Side-chain replacements in a minibinder against BART-1

The target, protein BART-1 from Eubacteriales: MDIQFMKDYYYLRYEETDGENHFVDEAAYQEKQSEHSKMEDQLMEMVGGTESNVWKLYESIMCVYFDMEEIIKQAVYLQGAYDRERMLK

The starting minibinder, 94 residues long: GKRGAISIIKRIIAVAKEYIPIAEGKKREYGEDMLAIAKSKLKQVQESNDPQEVADLLAEFKVVIKFDLMKIKKLQFGPLPEEVREMFRILKEN

Co-folded model of the target and the binder:
Amino acid sequence: MDIQFMKDYYYLRYEETDGENHFVDEAAYQEKQSEHSKMEDQLMEMVGGTESNVWKLYESIMCVYFDMEEIIKQAVYLQGAYDRERMLK
Amino acid sequence: GKRGAISIIKRIIAVAKEYIPIAEGKKREYGEDMLAIAKSKLKQVQESNDPQEVADLLAEFKVVIKFDLMKIKKLQFGPLPEEVREMFRILKEN
């Protein structure tokens, strides 16, 4: 498998898809988004609003988690492609 | 520098203004938050004569904008609007 080609293809497909989310359970995902939003509202109220240093730290923590998610997403995509190629041999 | 920080913030303001009218619900709320934060940070950067303060203000700005952009991305099932992709590019390039 050409790893660099698959990385480039992942990026191209992600940016060019018109919203095909064949494998995402959208209802389940939206339920978790709602739960997350409620917890954020609770934290915001507890710390006194978005100008709080605690809230700013939370935003920074989440930005790091978002970066980690993108790394894992690409890795899982590549692993799937690698596994599929081995199945066909 | 200060000129660079002002340029970055102004570019985000311009693109956020294009995004808000086409956004709905929570995505629109995040867009409006980005615009408000960017205008506030622009004023603070313009009024500062301390290079370290400008650097800190820009770093704070980038974190908040990235947070809001990622929240929009998490709500989007499908291709990101060009305005959102442009704001990500502005942050990544700078």

The site is largely helical. It combines a hydrophobic patch, formed by target Tyr58, Met62, Cys63 and Phe66, with charged residues that include Glu40, Lys56, Glu59, Asp67 and Glu69. The starting binder lays its third helix along this surface, while Phe77 in the following loop rests against target Glu26, Tyr29 and Gln30. All structures and binding outcomes here are computed, reflecting the quality of a predicted interface without experimental support. Each design is made from, and compared with, the best one so far, called the baseline.

1. K71M replaces a lysine in the binder's third helix that forms a salt bridge with target Glu40. The design is predicted to bind more tightly and becomes the baseline. Met71 lies against target His36 and Phe66, while binder Tyr30 now touches Glu40 and hydrogen-bonds to it. A flexible nonpolar chain probably suits the two rings, and the acid still has a polar partner.

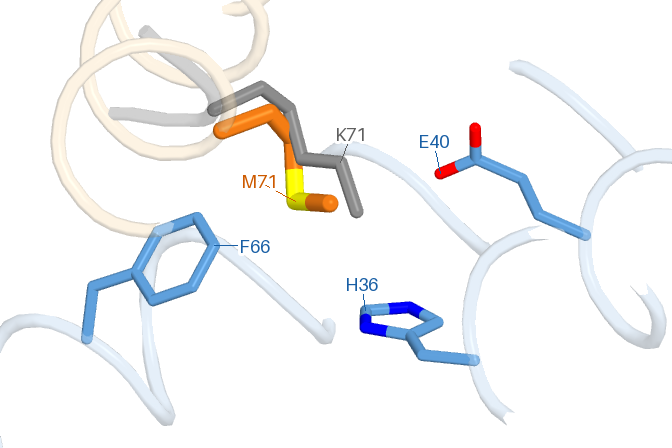
K71M beside target His36, Glu40 and Phe66, with the old side chain in gray, the new one in orange and target residues in blue. Each close-up shows one of several predicted models, with close polar atoms joined by dashes; the text counts only contacts that most of the models share.

2. M71Q puts an amide in place of the methionine that touches target His36 and Phe66. Predicted binding is far weaker, and Met71 stays. Gln71 hydrogen-bonds to target Glu40 but leaves both rings, and binder Tyr30 no longer packs against Glu40. Since lysine and glutamine both engage the acid and both trail methionine, nonpolar packing seems the better use of this position.

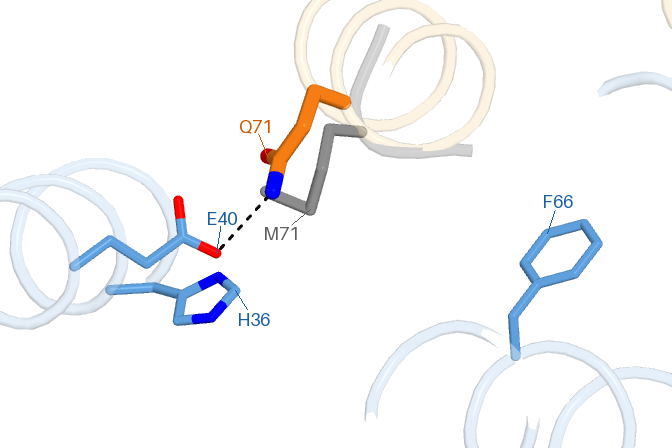
M71Q with target His36, Glu40 and Phe66.

3. V64R changes a third-helix valine that rests on target Glu59. This design is predicted to bind more tightly, and the replacement is carried forward. Arg64 forms salt bridges with target Glu51 and Glu59, hydrogen-bonds to the Thr50 backbone and lies along Lys56 and Glu59. Binder Glu60 also gains a salt bridge with Lys56. This network apparently outweighs the cost of bringing the arginine's positive charge near that lysine.

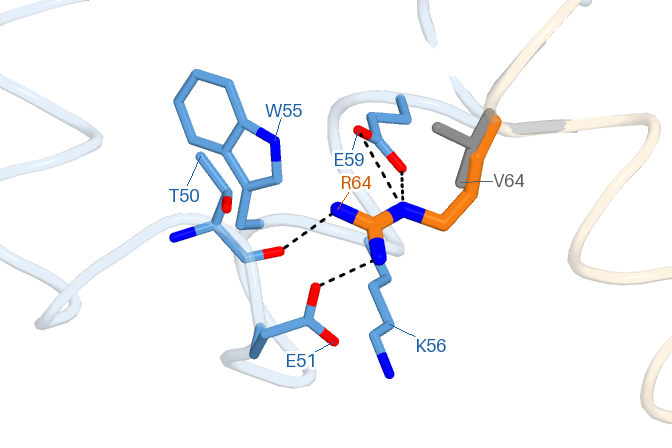
V64R among target Thr50, Glu51, Trp55, Lys56 and Glu59.

4. E60Y exchanges the third-helix glutamate that touches and pairs with target Lys56 for a tyrosine. The design is predicted to bind far more weakly and is set aside. Its placement on the target is too uncertain for contacts to be read. Lost charge pairing and added bulk are both possible causes.

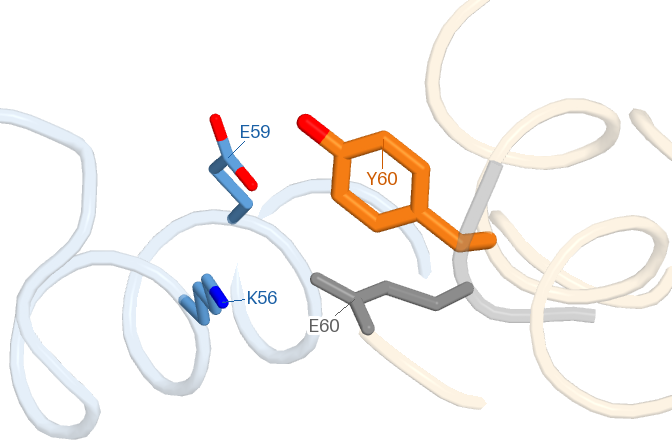
E60Y laid onto the baseline's pose, near target Lys56 and Glu59.

5. D33I+D68Y replaces two binder aspartates. Asp33, in the second helix, sits near the like charge of target Glu59, and Asp68, in the third, has no consistent contact. Tighter binding is predicted, and both replacements enter the baseline. Ile33 meets target Thr50, while Tyr68 hydrogen-bonds to Trp55 and Glu59 and leans on the latter. Binder Lys26 also pairs with target Glu40 and binder Phe67 reaches target Phe66, although binder Glu29 comes near target Asp41. Less repulsion at Glu59 and new packing may both help, but neither replacement can be credited alone.

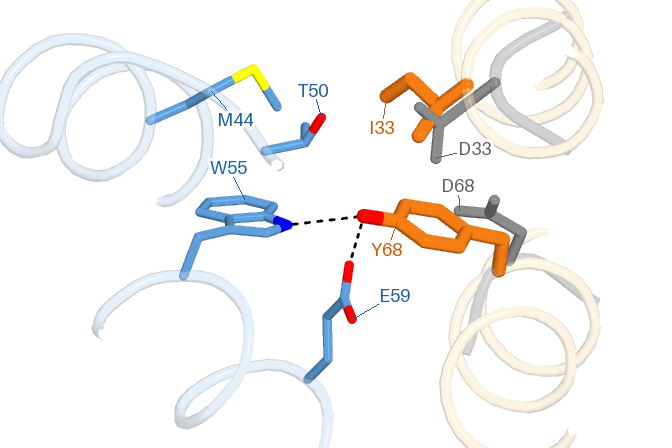
D33I+D68Y with target Met44, Thr50, Trp55 and Glu59.

6. E60F places a phenyl ring where binder Glu60 makes its salt bridge to target Lys56. Binding is predicted to be far weaker, so the glutamate remains. No reliable bound arrangement emerges to explain the result. The similar outcomes with tyrosine and phenylalanine suggest that this position needs its negative charge, tolerates a ring poorly, or both.

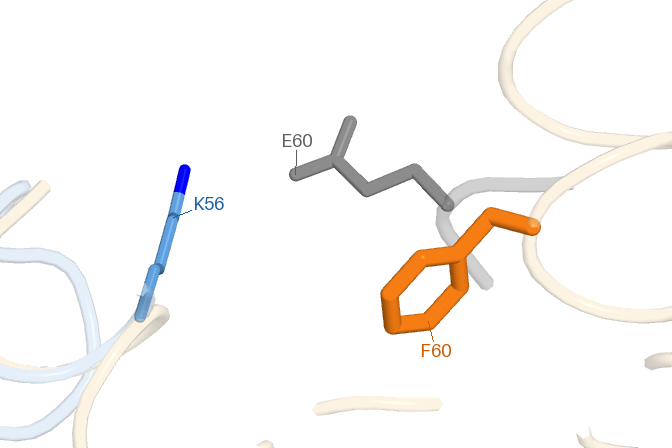
E60F laid onto the baseline's pose, beside target Lys56.

7. M70F alters a third-helix methionine lying against target Phe66. The design is predicted to bind about as tightly as the baseline, which is retained. Phe70 touches the same residue and finds no further partner, so pairing two aromatic rings here seems to add little.

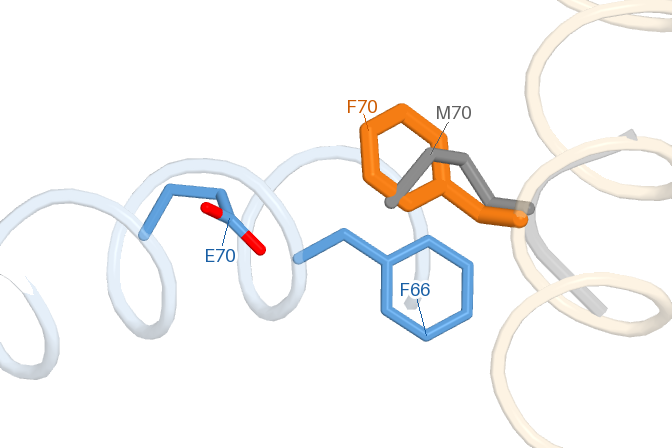
M70F with target Phe66 and Glu70.

8. M70G removes that same side chain from its place on target Phe66. Predicted binding is essentially unchanged, and Met70 is kept. Gly70 only grazes the ring. With methionine, phenylalanine and glycine faring alike, this contact probably contributes little, perhaps because binder Phe67, Met71 and Lys74 also cover Phe66.

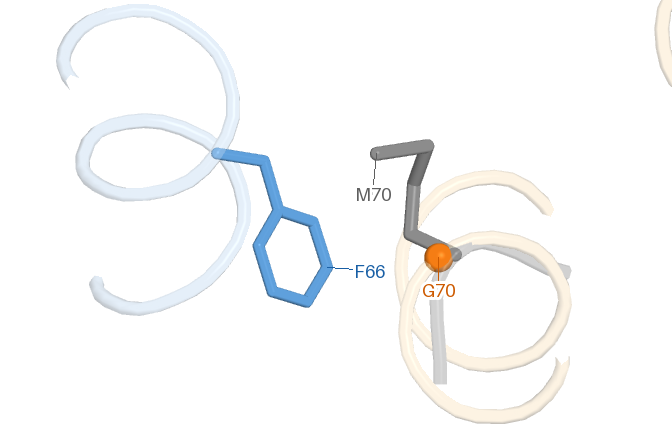
M70G next to target Phe66.

9. L75F+K92R changes a third-helix leucine that touches target Gln33 and a fourth-helix lysine with no regular partner. The pair leaves predicted binding about the same and is not adopted. Phe75 keeps the Gln33 contact, and Arg92 forms a salt bridge with target Glu15. Such an outlying ion pair may gain little over leaving both charges in water.

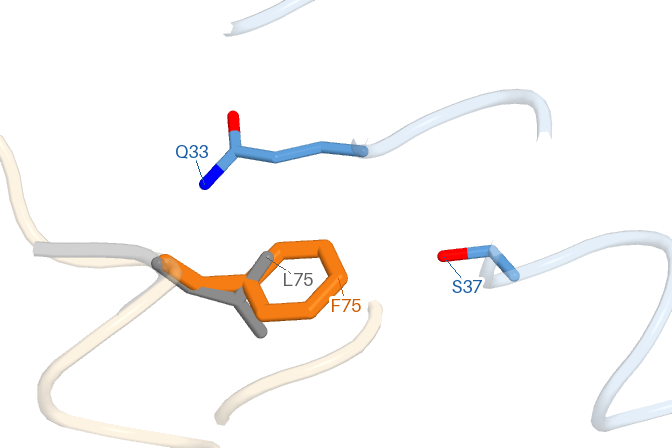
L75F with target Gln33 and Ser37.

10. K74H replaces a third-helix lysine that pairs with target Glu69, rests on Phe66 and sits near the like charge of Lys73. It also has backbone hydrogen bonds with target Tyr29 and Gln33. No clear change in binding is predicted, and the baseline stands. His74 keeps those bonds and the packing and hydrogen-bonds to Glu69, although binder Phe67 loses touch with Phe66. A full positive charge therefore seems dispensable here.

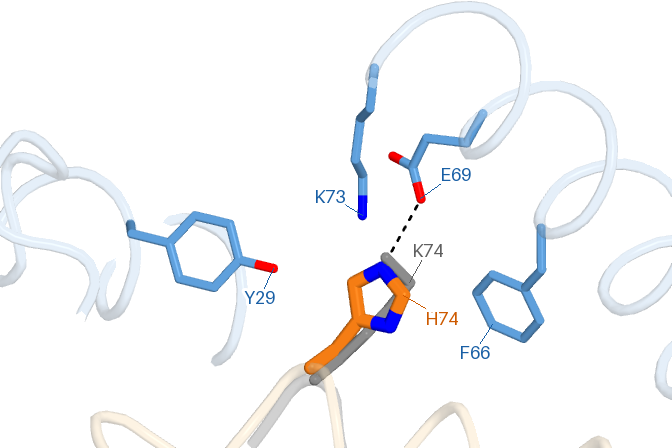
K74H among target Tyr29, Phe66, Glu69 and Lys73.

11. L80K puts a charge on a binder loop position whose leucine has no lasting contact with the target. The design is predicted to bind more weakly, so Leu80 stays. Lys80 touches target Asp18, which does not explain the decline. The leucine may help to support the binder's own loop.

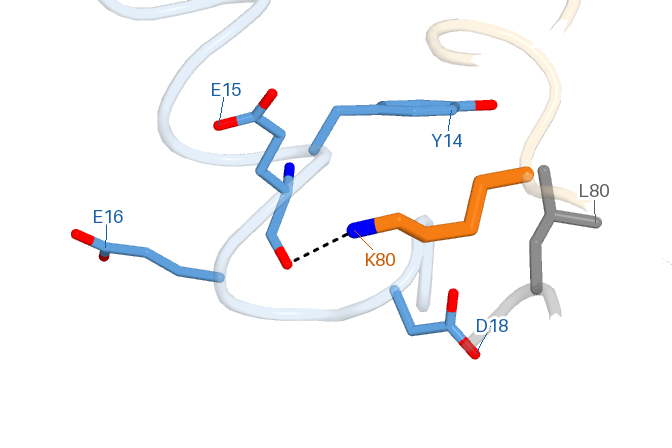
L80K near target Tyr14, Glu15, Glu16 and Asp18.

12. E29Y+R64K changes a second-helix glutamate near target Asp41, along with the arginine that engages target Thr50, Glu51, Lys56 and Glu59. Weaker binding is predicted, and neither replacement is kept. The new tyrosine only brushes target Met44. Lys64 retains the Thr50 hydrogen bond and the Glu59 salt bridge but lacks the one to Glu51, and binder Phe67 and Met71 both leave target Phe66. Arginine's broad charged group may span two acids better, though the effects of the two replacements cannot be separated.

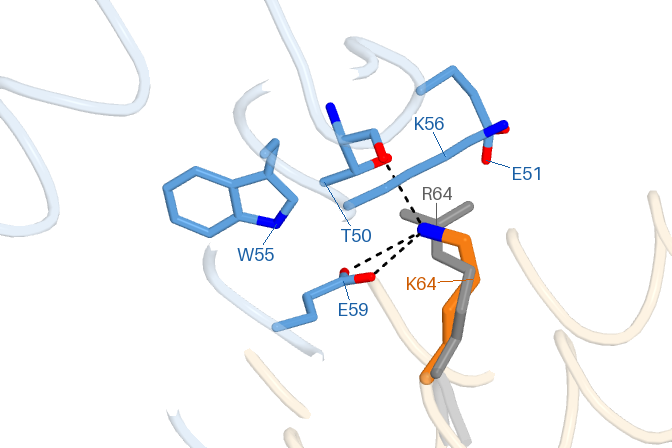
R64K with target Thr50, Glu51, Trp55, Lys56 and Glu59.

13. F67W enlarges the third-helix ring that sits against target Tyr58, Glu59, Met62 and Phe66. This design is predicted to bind more weakly and is dropped. Trp67 keeps all four contacts and adds target Trp55 and Cys63, so the contacts alone do not account for the outcome. The larger ring may fit less comfortably even as it touches more.

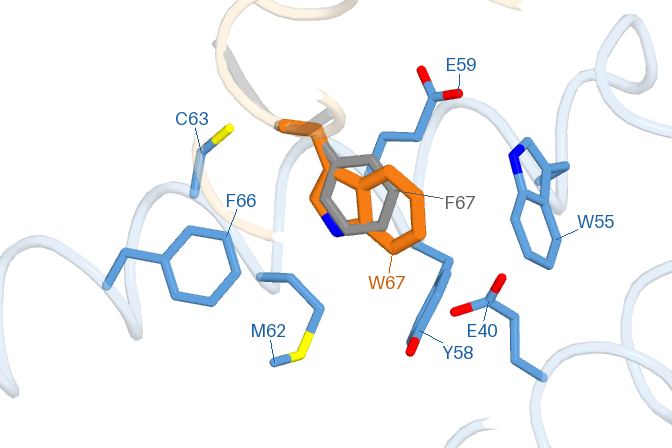
F67W amid target Trp55, Tyr58, Glu59, Met62, Cys63 and Phe66.

14. F67R+K73S replaces the same phenylalanine on the hydrophobic patch, plus a third-helix lysine that just reaches target Tyr14. Far weaker binding is predicted, and the baseline holds. Arg67 pairs with target Glu40, hydrogen-bonds to Tyr58 and touches Glu59 and Cys63, but leaves Met62 and Phe66. Ser73 has no consistent partner, and binder Lys41 comes near the like charge of target Lys56. Putting a charge on a nonpolar patch is a plausible cause, although K73S may contribute.

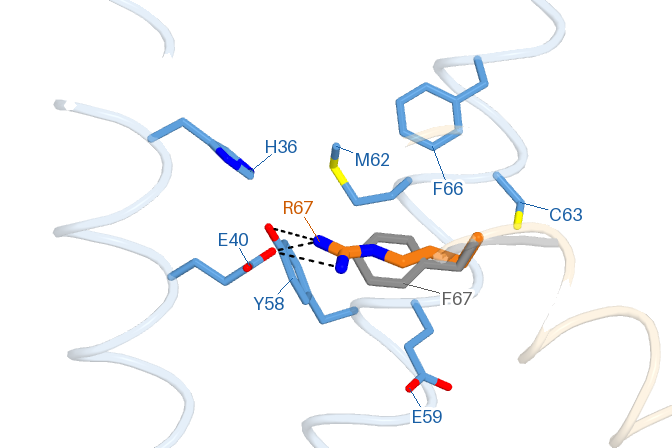
F67R with target Glu40, Tyr58, Glu59, Met62, Cys63 and Phe66.

15. K26R changes the second-helix lysine that forms salt bridges with target Glu40 and Asp41. The two designs are predicted to bind about equally well, and Lys26 remains. Arg26 preserves both bridges and also touches target Ser37. Either positive side chain appears to serve this pair of acids.

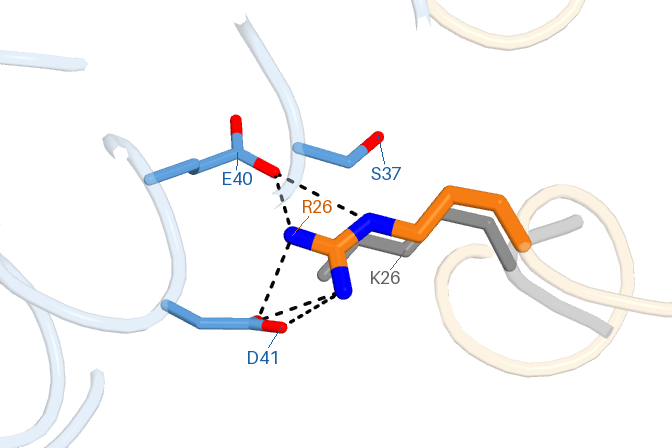
K26R beside target Ser37, Glu40 and Asp41.

16. F67I+F77I exchanges two binder rings for branched side chains, one on the hydrophobic patch and one against target Glu26, Tyr29 and Gln30. The design is predicted to bind more weakly, and both rings stay. Ile67 touches only target Glu59 and Cys63, and Ile77 loses Gln30. Nearby packing shifts too, with binder Met71 trading target His36 for Met62. Poorer coverage of the patch is a likely factor, but this design does not isolate it.

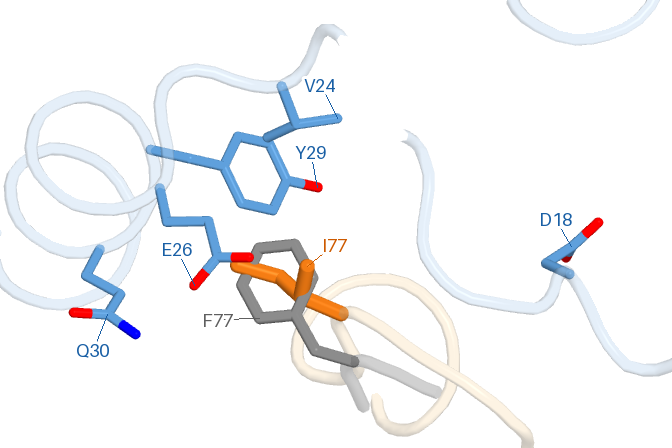
F77I with target Asp18, Val24, Glu26, Tyr29 and Gln30.

17. F77L changes only the loop phenylalanine resting on target Glu26, Tyr29 and Gln30. Predicted binding stays about level, and the baseline is unchanged. Leu77 keeps the Glu26 and Tyr29 contacts, loses Gln30 and gains a backbone hydrogen bond with target Asn21. A nonpolar side chain without a ring seems sufficient here.

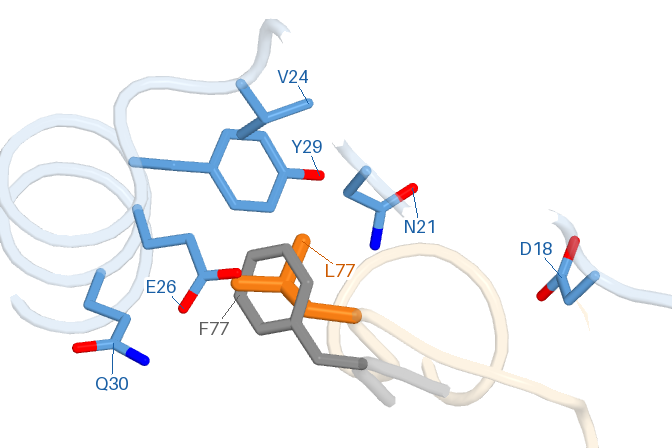
F77L with target Asn21, Val24, Glu26, Tyr29 and Gln30.

18. F67N puts a small amide in place of the binder ring that contacts target Tyr58, Glu59, Met62 and Phe66. The design is predicted to bind far more weakly, and Phe67 is retained. Asn67 touches Glu59 and hydrogen-bonds to the backbone of target Cys63, but loses the ring's other partners. Binder Arg64, Lys66 and Met71 also give up earlier packing, though Met71 gains target Met62. The hydrogen bond probably cannot repay the lost hydrophobic contact.

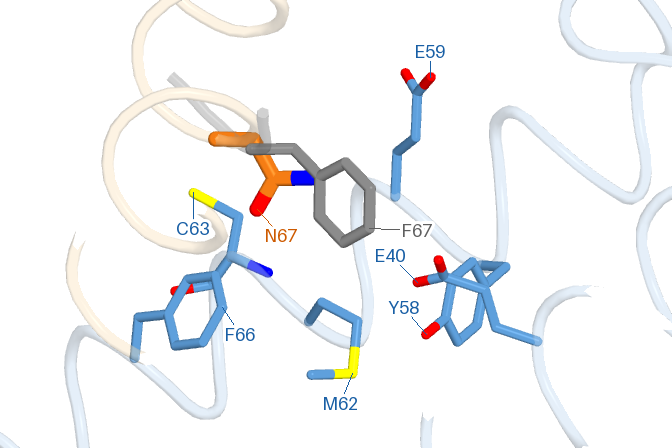
F67N among target Glu40, Tyr58, Glu59, Met62, Cys63 and Phe66.

The best overall is design 5, which carries D33I+V64R+D68Y+K71M. It is predicted to bind far more tightly than the starting binder, and its interface is modelled with confidence.

Its sequence: GKRGAISIIKRIIAVAKEYIPIAEGKKREYGEIMLAIAKSKLKQVQESNDPQEVADLLAEFKVRIKFYLMMIKKLQFGPLPEEVREMFRILKEN

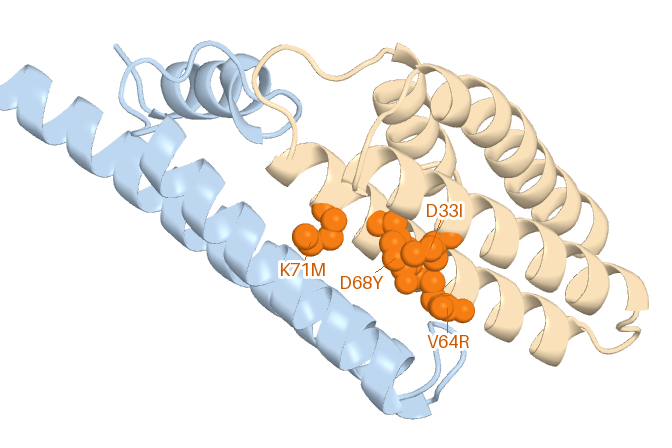
The whole final complex, with the target in pale blue, the binder in pale orange and the side chains that differ from the start as orange spheres.

Against BART-1, the predictions favor a closely fitted nonpolar center flanked by complementary charges. At the center, binder position 67 does best as phenylalanine against target Tyr58, Met62 and Phe66, and position 71 as methionine against His36 and Phe66. On one flank, binder Arg64 spans target Glu51 and Glu59, and binder Glu60 pairs with Lys56. Nearby, binder Ile33 and Tyr68 are favored together over two aspartates. On another flank, lysine or arginine at binder position 26 meets target Glu40 and Asp41, with binder Tyr30 adding a hydrogen bond to Glu40.

Binder positions 70, 74, 75 and 77 appear more tolerant, accepting phenylalanine or glycine at 70, histidine at 74, phenylalanine at 75 and leucine at 77. The predictions disfavor aromatic rings at 60, polar or charged side chains at 71, lysine at 80 and every departure from phenylalanine tried at 67, even when the replacement brings a new hydrogen bond or salt bridge.